Biochemist: The starting design is an antibody Fv against a rubrerythrin diiron-binding domain-containing protein from Eubacteriales.

The target: MPKLTQKDILNNILKRAFDQEVQQKAKYAFLAGTVKDKRLIKIFKVFEHTAQSHIAELQQEMYNLDIK

The Fv: VH: QVQLVESGGGVVRPGRSLRLSCAASGFTVSDYDMNWVRQAPGKGLEWVAYISIYRGLIYYRDSVKGRFTISRDDSKNTLYLQMNSLRTEDTAVYYCARVHRGRIKGRRIKGGLGVWGLGTTVTVSS VL: DIVMTQSPLSLSVTPGEPASISCRSSQSVLLSSGYNLFDWYLQKPGHSPQLLIYLASNRLSGVPDRFSGSGSGTEYTLKISRVEAEDVGVYYCMQGFYFPYTFGQGTKLEIK

Computed backbone of the complex, before any changes:
Amino acid sequence: MPKLTQKDILNNILKRAFDQEVQQKAKYAFLAGTVKDKRLIKIFKVFEHTAQSHIAELQQEMYNLDIK
Amino acid sequence: QVQLVESGGGVVRPGRSLRLSCAASGFTVSDYDMNWVRQAPGKGLEWVAYISIYRGLIYYRDSVKGRFTISRDDSKNTLYLQMNSLRTEDTAVYYCARVHRGRIKGRRIKGGLGVWGLGTTVTVSS
Amino acid sequence: DIVMTQSPLSLSVTPGEPASISCRSSQSVLLSSGYNLFDWYLQKPGHSPQLLIYLASNRLSGVPDRFSGSGSGTEYTLKISRVEAEDVGVYYCMQGFYFPYTFGQGTKLEIK
Repeated sequence: MPKLTQKDILNNILKRAFDQEVQQKAKYAFLAGTVKDKRLIKIFKVFEHTAQSHIAELQQEMYNLDIK
Repeated sequence: QVQLVESGGGVVRPGRSLRLSCAASGFTVSDYDMNWVRQAPGKGLEWVAYISIYRGLIYYRDSVKGRFTISRDDSKNTLYLQMNSLRTEDTAVYYCARVHRGRIKGRRIKGGLGVWGLGTTVTVSS
Repeated sequence: DIVMTQSPLSLSVTPGEPASISCRSSQSVLLSSGYNLFDWYLQKPGHSPQLLIYLASNRLSGVPDRFSGSGSGTEYTLKISRVEAEDVGVYYCMQGFYFPYTFGQGTKLEIK
């Protein structure tokens, strides 16, 4: 019976997390471009910026672990 | 030896298109995050576009989004920048650049634009 | 956008003397993992830019050890312990933390 390595487990988790953050960034960018309320625009821009920082973090870890 | 050579620049009128090529040698272009960076005459450096090795994630600076397209062709080991609807403010030397791969305390890390091409000049004027 | 502000914008140095260039980012460019997504570049007259220091403090192979980088978060410094004639050019900082990636305005280093 094949045993998943720590790298195999992290590969799946990190790819899913990366995909989710990319989708969240796109969602908040869309919302920021759709709403008219200036306060909500700022909030969604902050959420977009946060998602981008998560993408950057995940990209470094995925590279460190040789995840493709 | 690792090298990047840009081509495809020229003089064009506003509204026209150009396709820049960045031919890579000594490495496989699809193994690295790649960027386009430009420099207007007498000005500083300005980032234009990025393509990631992870799932082909692509980003552009706002002023070129919808007009420029970054891509790569693995069979030709070449990065491209398709530039449509060119404007006078797009006038610059265009560089392609490869993100550096390093190690810090045994960990693989990436960061910095470690290899730059020679640049190709794009002039948009009426 | 993250604004990168360099100081000074122009620097005239006697050969053999030290030089220091500062760069401030309008937002932190430090990842929670401890990596500063911040770089230093030199563009010599008539040449393409070249990477000197990546991730704030890591000297690229082939860059002389008289170049060093330090700082974290929003404040970064490039130091040249003894300036040589070949160090003439424009120095740029850059953040790779948040798109669009942004450069500082440049610091022109000249020899007296």

How does it sit?

Structural biologist: Numbering each chain sequentially, heavy CDR-H2 covers target F18, D19, V22 and Q59, while CDR-H3 follows target Q59 to D66. The light chain meets the helical stretch from target H49 to E57. These structures and all effects on binding are a model's predictions, plausible but unmeasured.

Biochemist: Heavy K110 lies against target Q59 and Y63, its backbone hydrogen-bonding to Q60. What does K110->P do?

Structural biologist: It is expected to hurt. Proline touches Q60 and Y63, but the backbone bond disappears, probably because proline has no amide hydrogen to donate.

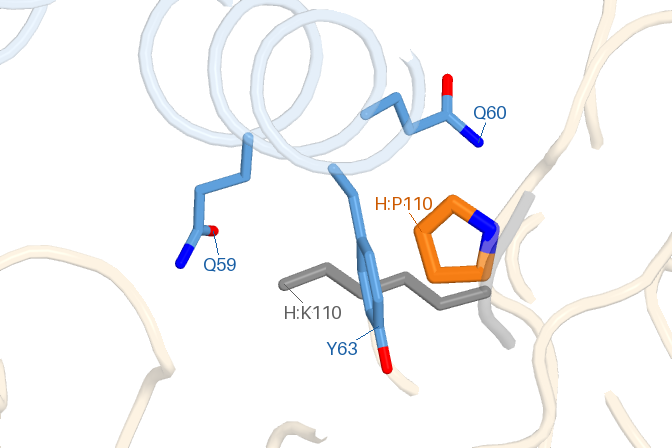
Heavy K110->P, with the old side chain gray, the new one orange, and target Q59, Q60 and Y63 blue. Throughout, dashed lines are the polar contacts of just the one model drawn; the discussion ignores those that don't recur across predictions.

Biochemist: Heavy Y50 hydrogen-bonds to target Q59, while heavy R107 and R108 form salt bridges with E61 and D66. What about Y50->H, R107->N and R108->F together?

Structural biologist: Predicted binding is about the same. Those bonds vanish, but the pose shifts and heavy D31 pairs with target K68, which may compensate.

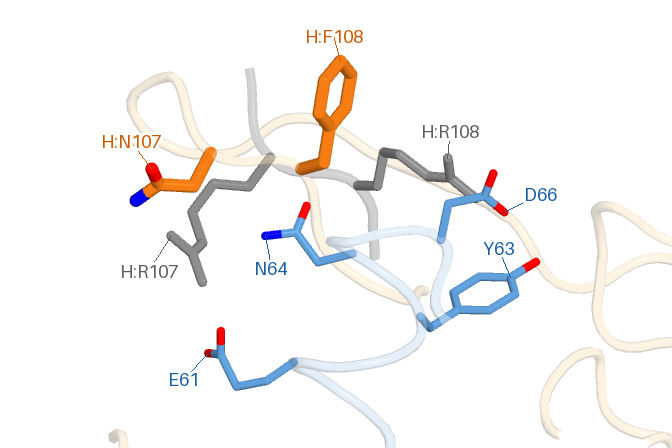
Heavy R107->N and R108->F beside target E61, Y63, N64 and D66.

Biochemist: Heavy R55 rests on target F18 and pairs with D19. And R55->P?

Structural biologist: It makes little predicted difference. Proline has no lasting target contact, so that salt bridge seems dispensable here.

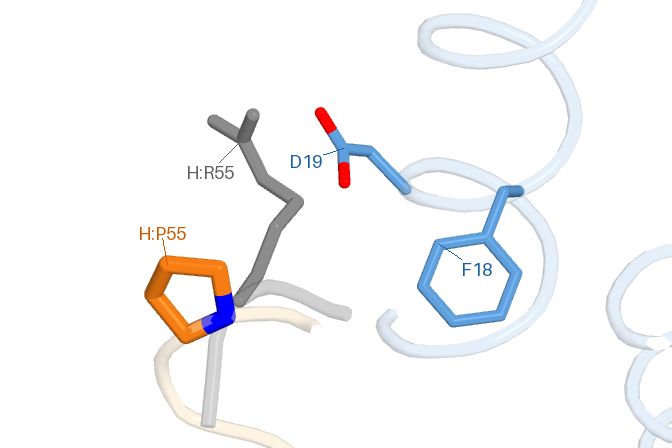
Heavy R55->P beside target F18 and D19.

Biochemist: Suppose heavy Y50->N and R55->L accompany light F99->Q, replacing a CDR-L3 ring that touches target Q52.

Structural biologist: That variant comes out level with the start, which remains the incumbent. Heavy N50 loses target Q59, heavy L55 lies against F18 and D19, and light Q99 hydrogen-bonds to K25. Gains and losses may cancel.

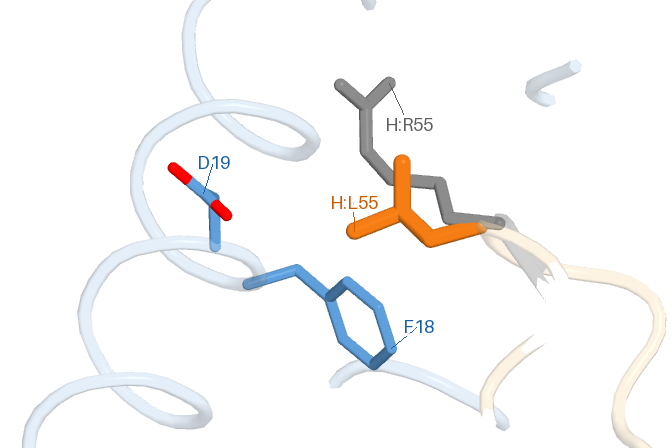
Heavy R55->L beside target F18 and D19.

Biochemist: And light F99->Q alone, removing the ring from target Q52?

Structural biologist: That is a better predicted binder and becomes the incumbent. Glutamine hydrogen-bonds to target K25, while heavy Y59 and the light F97 backbone bond to Q52. This polar network may explain the gain, which the accompanying heavy substitutions apparently cancel in the previous variant.

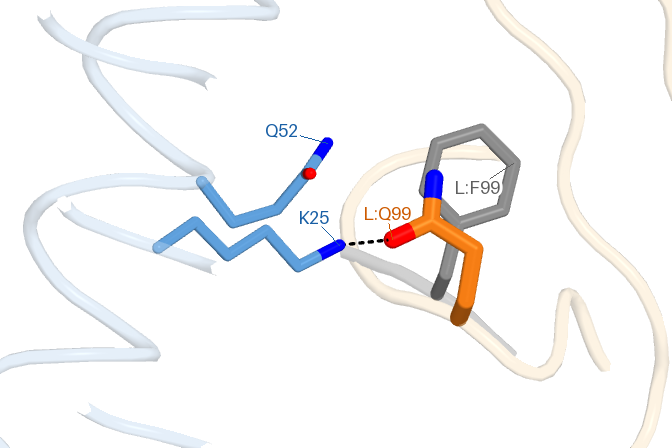
Light F99->Q beside target K25 and Q52.

Biochemist: In CDR-L1, light S33 holds target E57 through both backbone and hydroxyl. How does S33->K fare?

Structural biologist: The prediction hardly moves. Lysine keeps the backbone bond and exchanges the hydroxyl's bond for a salt bridge to target E61, seemingly an even trade.

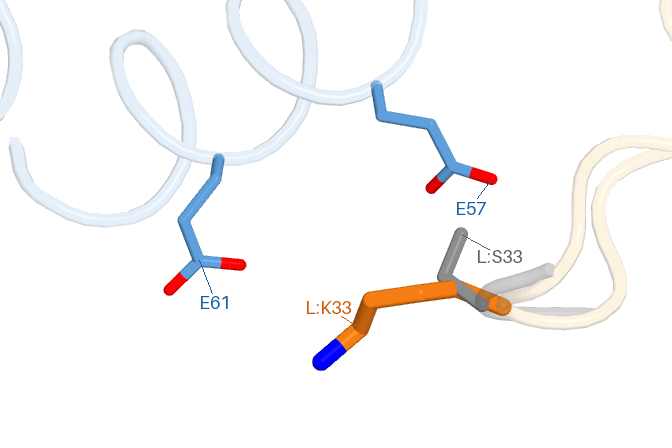
Light S33->K beside target E57 and E61.

Biochemist: Light Y98 touches target H49 and Q52 and, in the incumbent, hydrogen-bonds to E48. What about Y98->F?

Structural biologist: It is expected to be neutral. Phenylalanine still lies against those residues, suggesting the hydroxyl adds little.

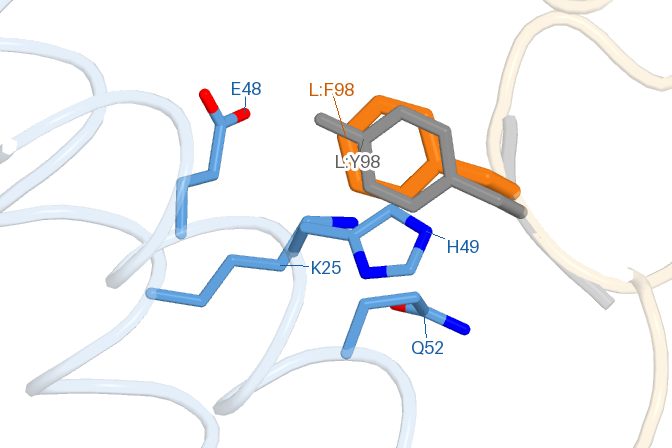
Light Y98->F beside target K25, E48, H49 and Q52.

Biochemist: What if heavy Y50->T replaces the tyrosine bonded to target Q59?

Structural biologist: The variant is a poorer predicted binder. Heavy T50 and S52 both lack the Q59 bond, and CDR-H2 loses contacts with target F18 and V22. Threonine is probably too short to anchor the loop. Histidine and asparagine also lose the bond, but their companion substitutions may mask the cost.

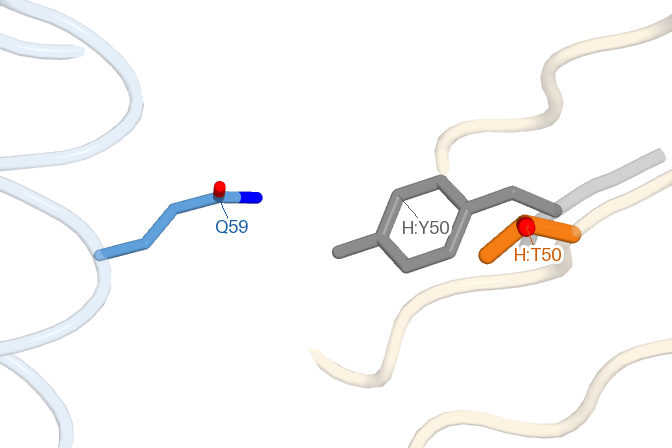
Heavy Y50->T beside target Q59.

Biochemist: Light F97 leans on target H49 and S53, with its backbone bonded to Q52. What does F97->L do?

Structural biologist: It is expected to help, and joins light Q99 in the incumbent. Leucine keeps the backbone bond without the ring's packing. A smaller side chain may fit more easily against the helix, though no new contact explains the gain.

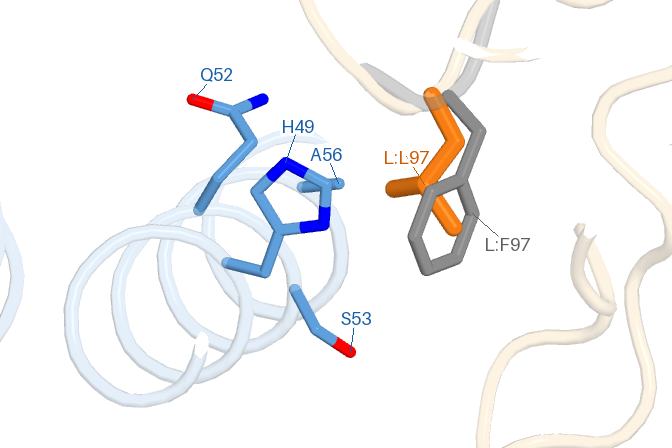
Light F97->L beside target H49, Q52, S53 and A56.

Biochemist: Heavy S52 hydrogen-bonds to target Q59. And S52->K?

Structural biologist: Predicted binding holds steady. Lysine bonds to Q59 and lies along it, but heavy Y50 loses its own bond there, perhaps offsetting any benefit.

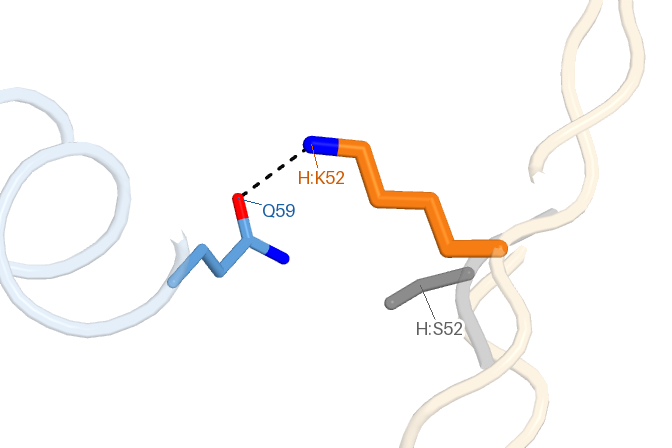
Heavy S52->K beside target Q59.

Biochemist: Take heavy R107->F and R108->H, at the arginines paired with target E61 and D66, plus light L31->Y, at the leucine over A56 and E57.

Structural biologist: That is a far poorer predicted binder. Both new heavy residues touch target N64 but lose the salt bridges, while light Y31 keeps leucine's partners. Lost charge pairing may contribute, but an earlier variant tolerates losing both arginines, so no single cause is clear.

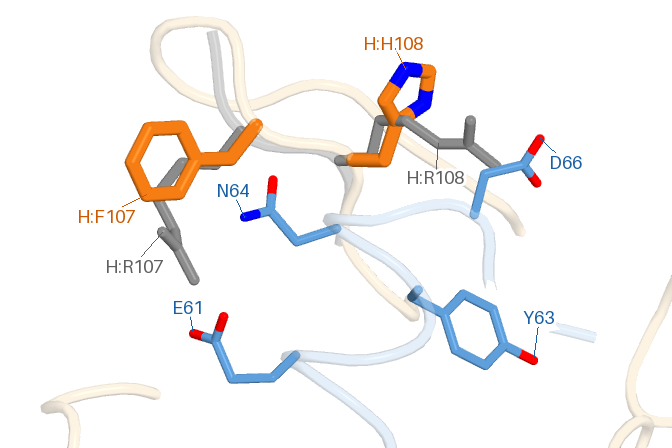
Heavy R107->F and R108->H beside target E61, Y63, N64 and D66.

Biochemist: Heavy R108 contacts target Y63, N64 and D66. What about R108->N by itself?

Structural biologist: No real change is predicted. Asparagine keeps backbone bonding to N64, while heavy D31 pairs with target K68 and heavy D33 bonds to Y63, possibly making up for the D66 bridge.

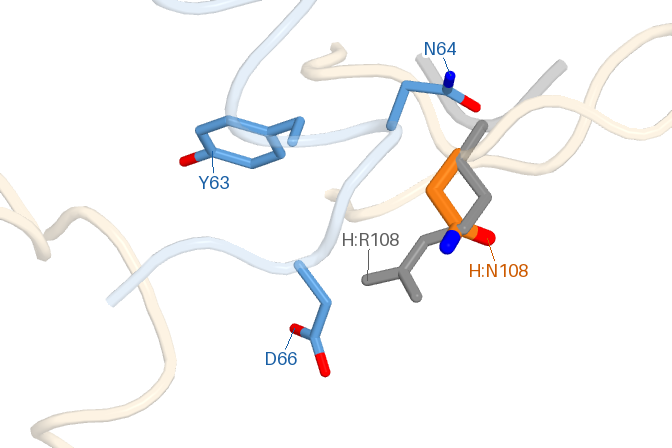
Heavy R108->N beside target Y63, N64 and D66.

Biochemist: Light S32 and S33 hydrogen-bond to target E57, and light Y98 covers H49 and Q52. What happens with S32->R, S33->K and Y98->R?

Structural biologist: Together they are expected to hurt. R32 only grazes E57, K33 has no stable partner, and R98 retains just H49. Since S33->K alone is tolerated with its backbone bond intact, losing the whole grip on E57, or the aromatic ring, is the likelier cause.

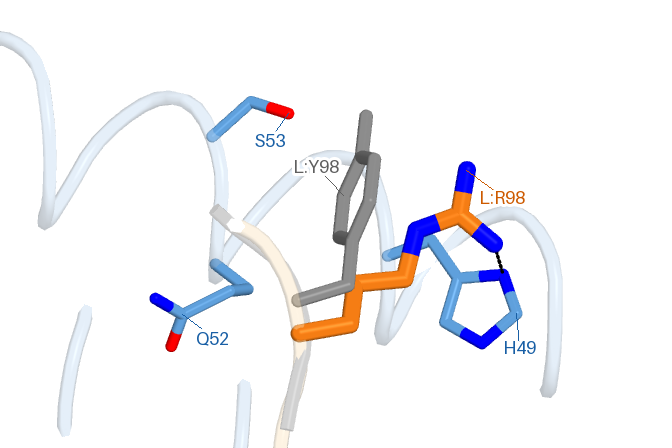
Light Y98->R beside target H49, Q52 and S53.

Biochemist: And heavy S52->L, removing the hydroxyl that bonds to target Q59?

Structural biologist: It roughly matches the incumbent. Leucine merely brushes Q59, and heavy Y50 loses its bond too, so neither bond appears essential. A new hydrogen bond from heavy Y54 to target D19 may compensate.

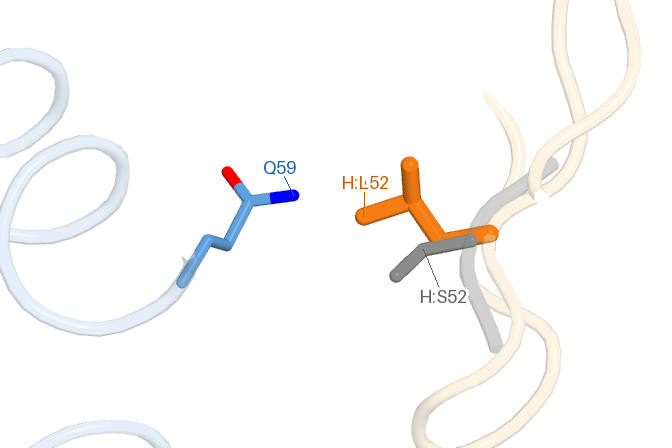
Heavy S52->L beside target Q59.

Biochemist: Heavy R55 meets target F18 and D19, light L97 bonds to Q52, and light Q99 to K25. How about R55->E, L97->N and Q99->L?

Structural biologist: Predicted binding is far poorer. Heavy E55 disengages, light N97 keeps the backbone bond, and light L99 trades K25 for packing against Q52. Proline and leucine seem tolerable at heavy 55, so repulsion between glutamate and target D19 is plausible, but the light substitutions could also be responsible.

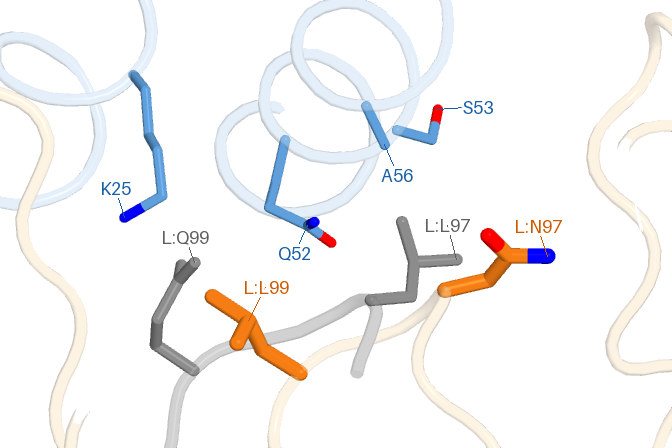
Light L97->N and Q99->L beside target K25, Q52, S53 and A56.

Biochemist: Heavy I53 has no consistent target contact, heavy I109 skims Q60 and Y63, and light Q99 bonds to K25. What of I53->Y, I109->V and Q99->F?

Structural biologist: The combination is a better predicted binder and takes over as incumbent. Heavy Y53 grazes target Y63 and I67, heavy V109 keeps isoleucine's faint contacts, and light F99 returns to Q52. These contacts don't explain the gain, and no substitution can take sole credit, especially as glutamine beats phenylalanine at light 99 in the starting background.

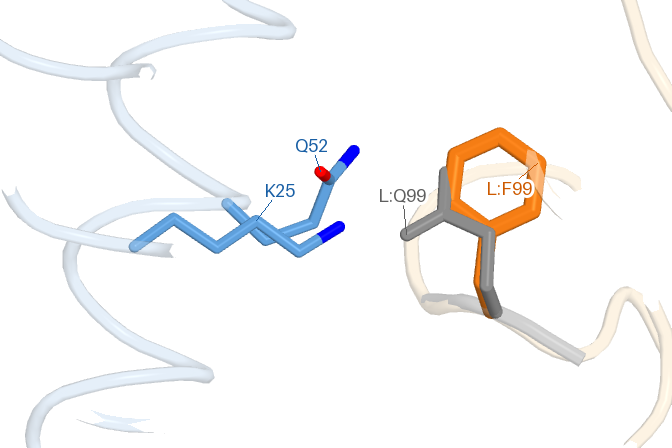
Light Q99->F beside target K25 and Q52.

Biochemist: Which design ranks highest overall?

Structural biologist: That one, a far better predicted binder than the start, with a confidently modelled interface. Its net substitutions are heavy I53->Y, heavy I109->V and light F97->L.

Its sequence: VH: QVQLVESGGGVVRPGRSLRLSCAASGFTVSDYDMNWVRQAPGKGLEWVAYISYYRGLIYYRDSVKGRFTISRDDSKNTLYLQMNSLRTEDTAVYYCARVHRGRIKGRRVKGGLGVWGLGTTVTVSS VL: DIVMTQSPLSLSVTPGEPASISCRSSQSVLLSSGYNLFDWYLQKPGHSPQLLIYLASNRLSGVPDRFSGSGSGTEYTLKISRVEAEDVGVYYCMQGLYFPYTFGQGTKLEIK

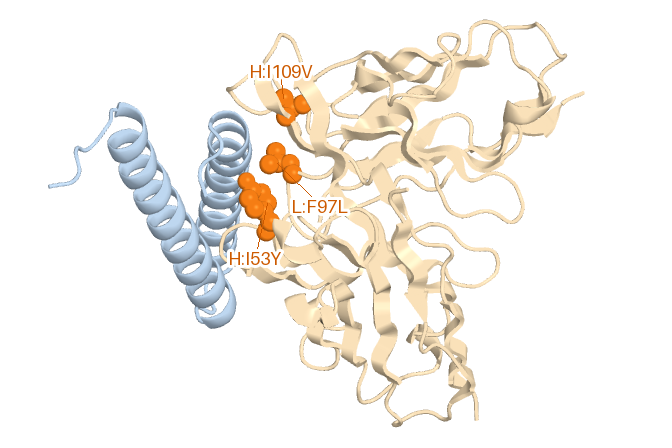
The whole final complex, with the target pale blue, the binder pale orange and side chains that differ from the start as orange spheres.

Biochemist: So what does this target want from a binder?

Structural biologist: On the heavy chain, the predictions favor tyrosine at 50, reaching target Q59, and lysine at 110, with a backbone free to bond to Q60. Heavy Y54 and L57 cover the hydrophobic patch of target F18, V22 and M62, though neither is varied. Heavy arginines 55, 107 and 108 complement target acids, but 55 and 108 each accept an uncharged replacement, and heavy 52 is permissive. Heavy Y53 and V109 are supported only as a set with light F99.

On the light chain, they favor serines at 32 and 33 around target E57, leucine over phenylalanine at 97, an aromatic ring at 98, and glutamine or phenylalanine at 99, depending on context.

They disfavor proline at heavy 110 and threonine at heavy 50. Less certainly, because the evidence comes from combinations, they argue against an acid facing target D19, long basic residues replacing both light serines along with light Y98, and exchanging heavy R107 and R108 for rings while enlarging light 31.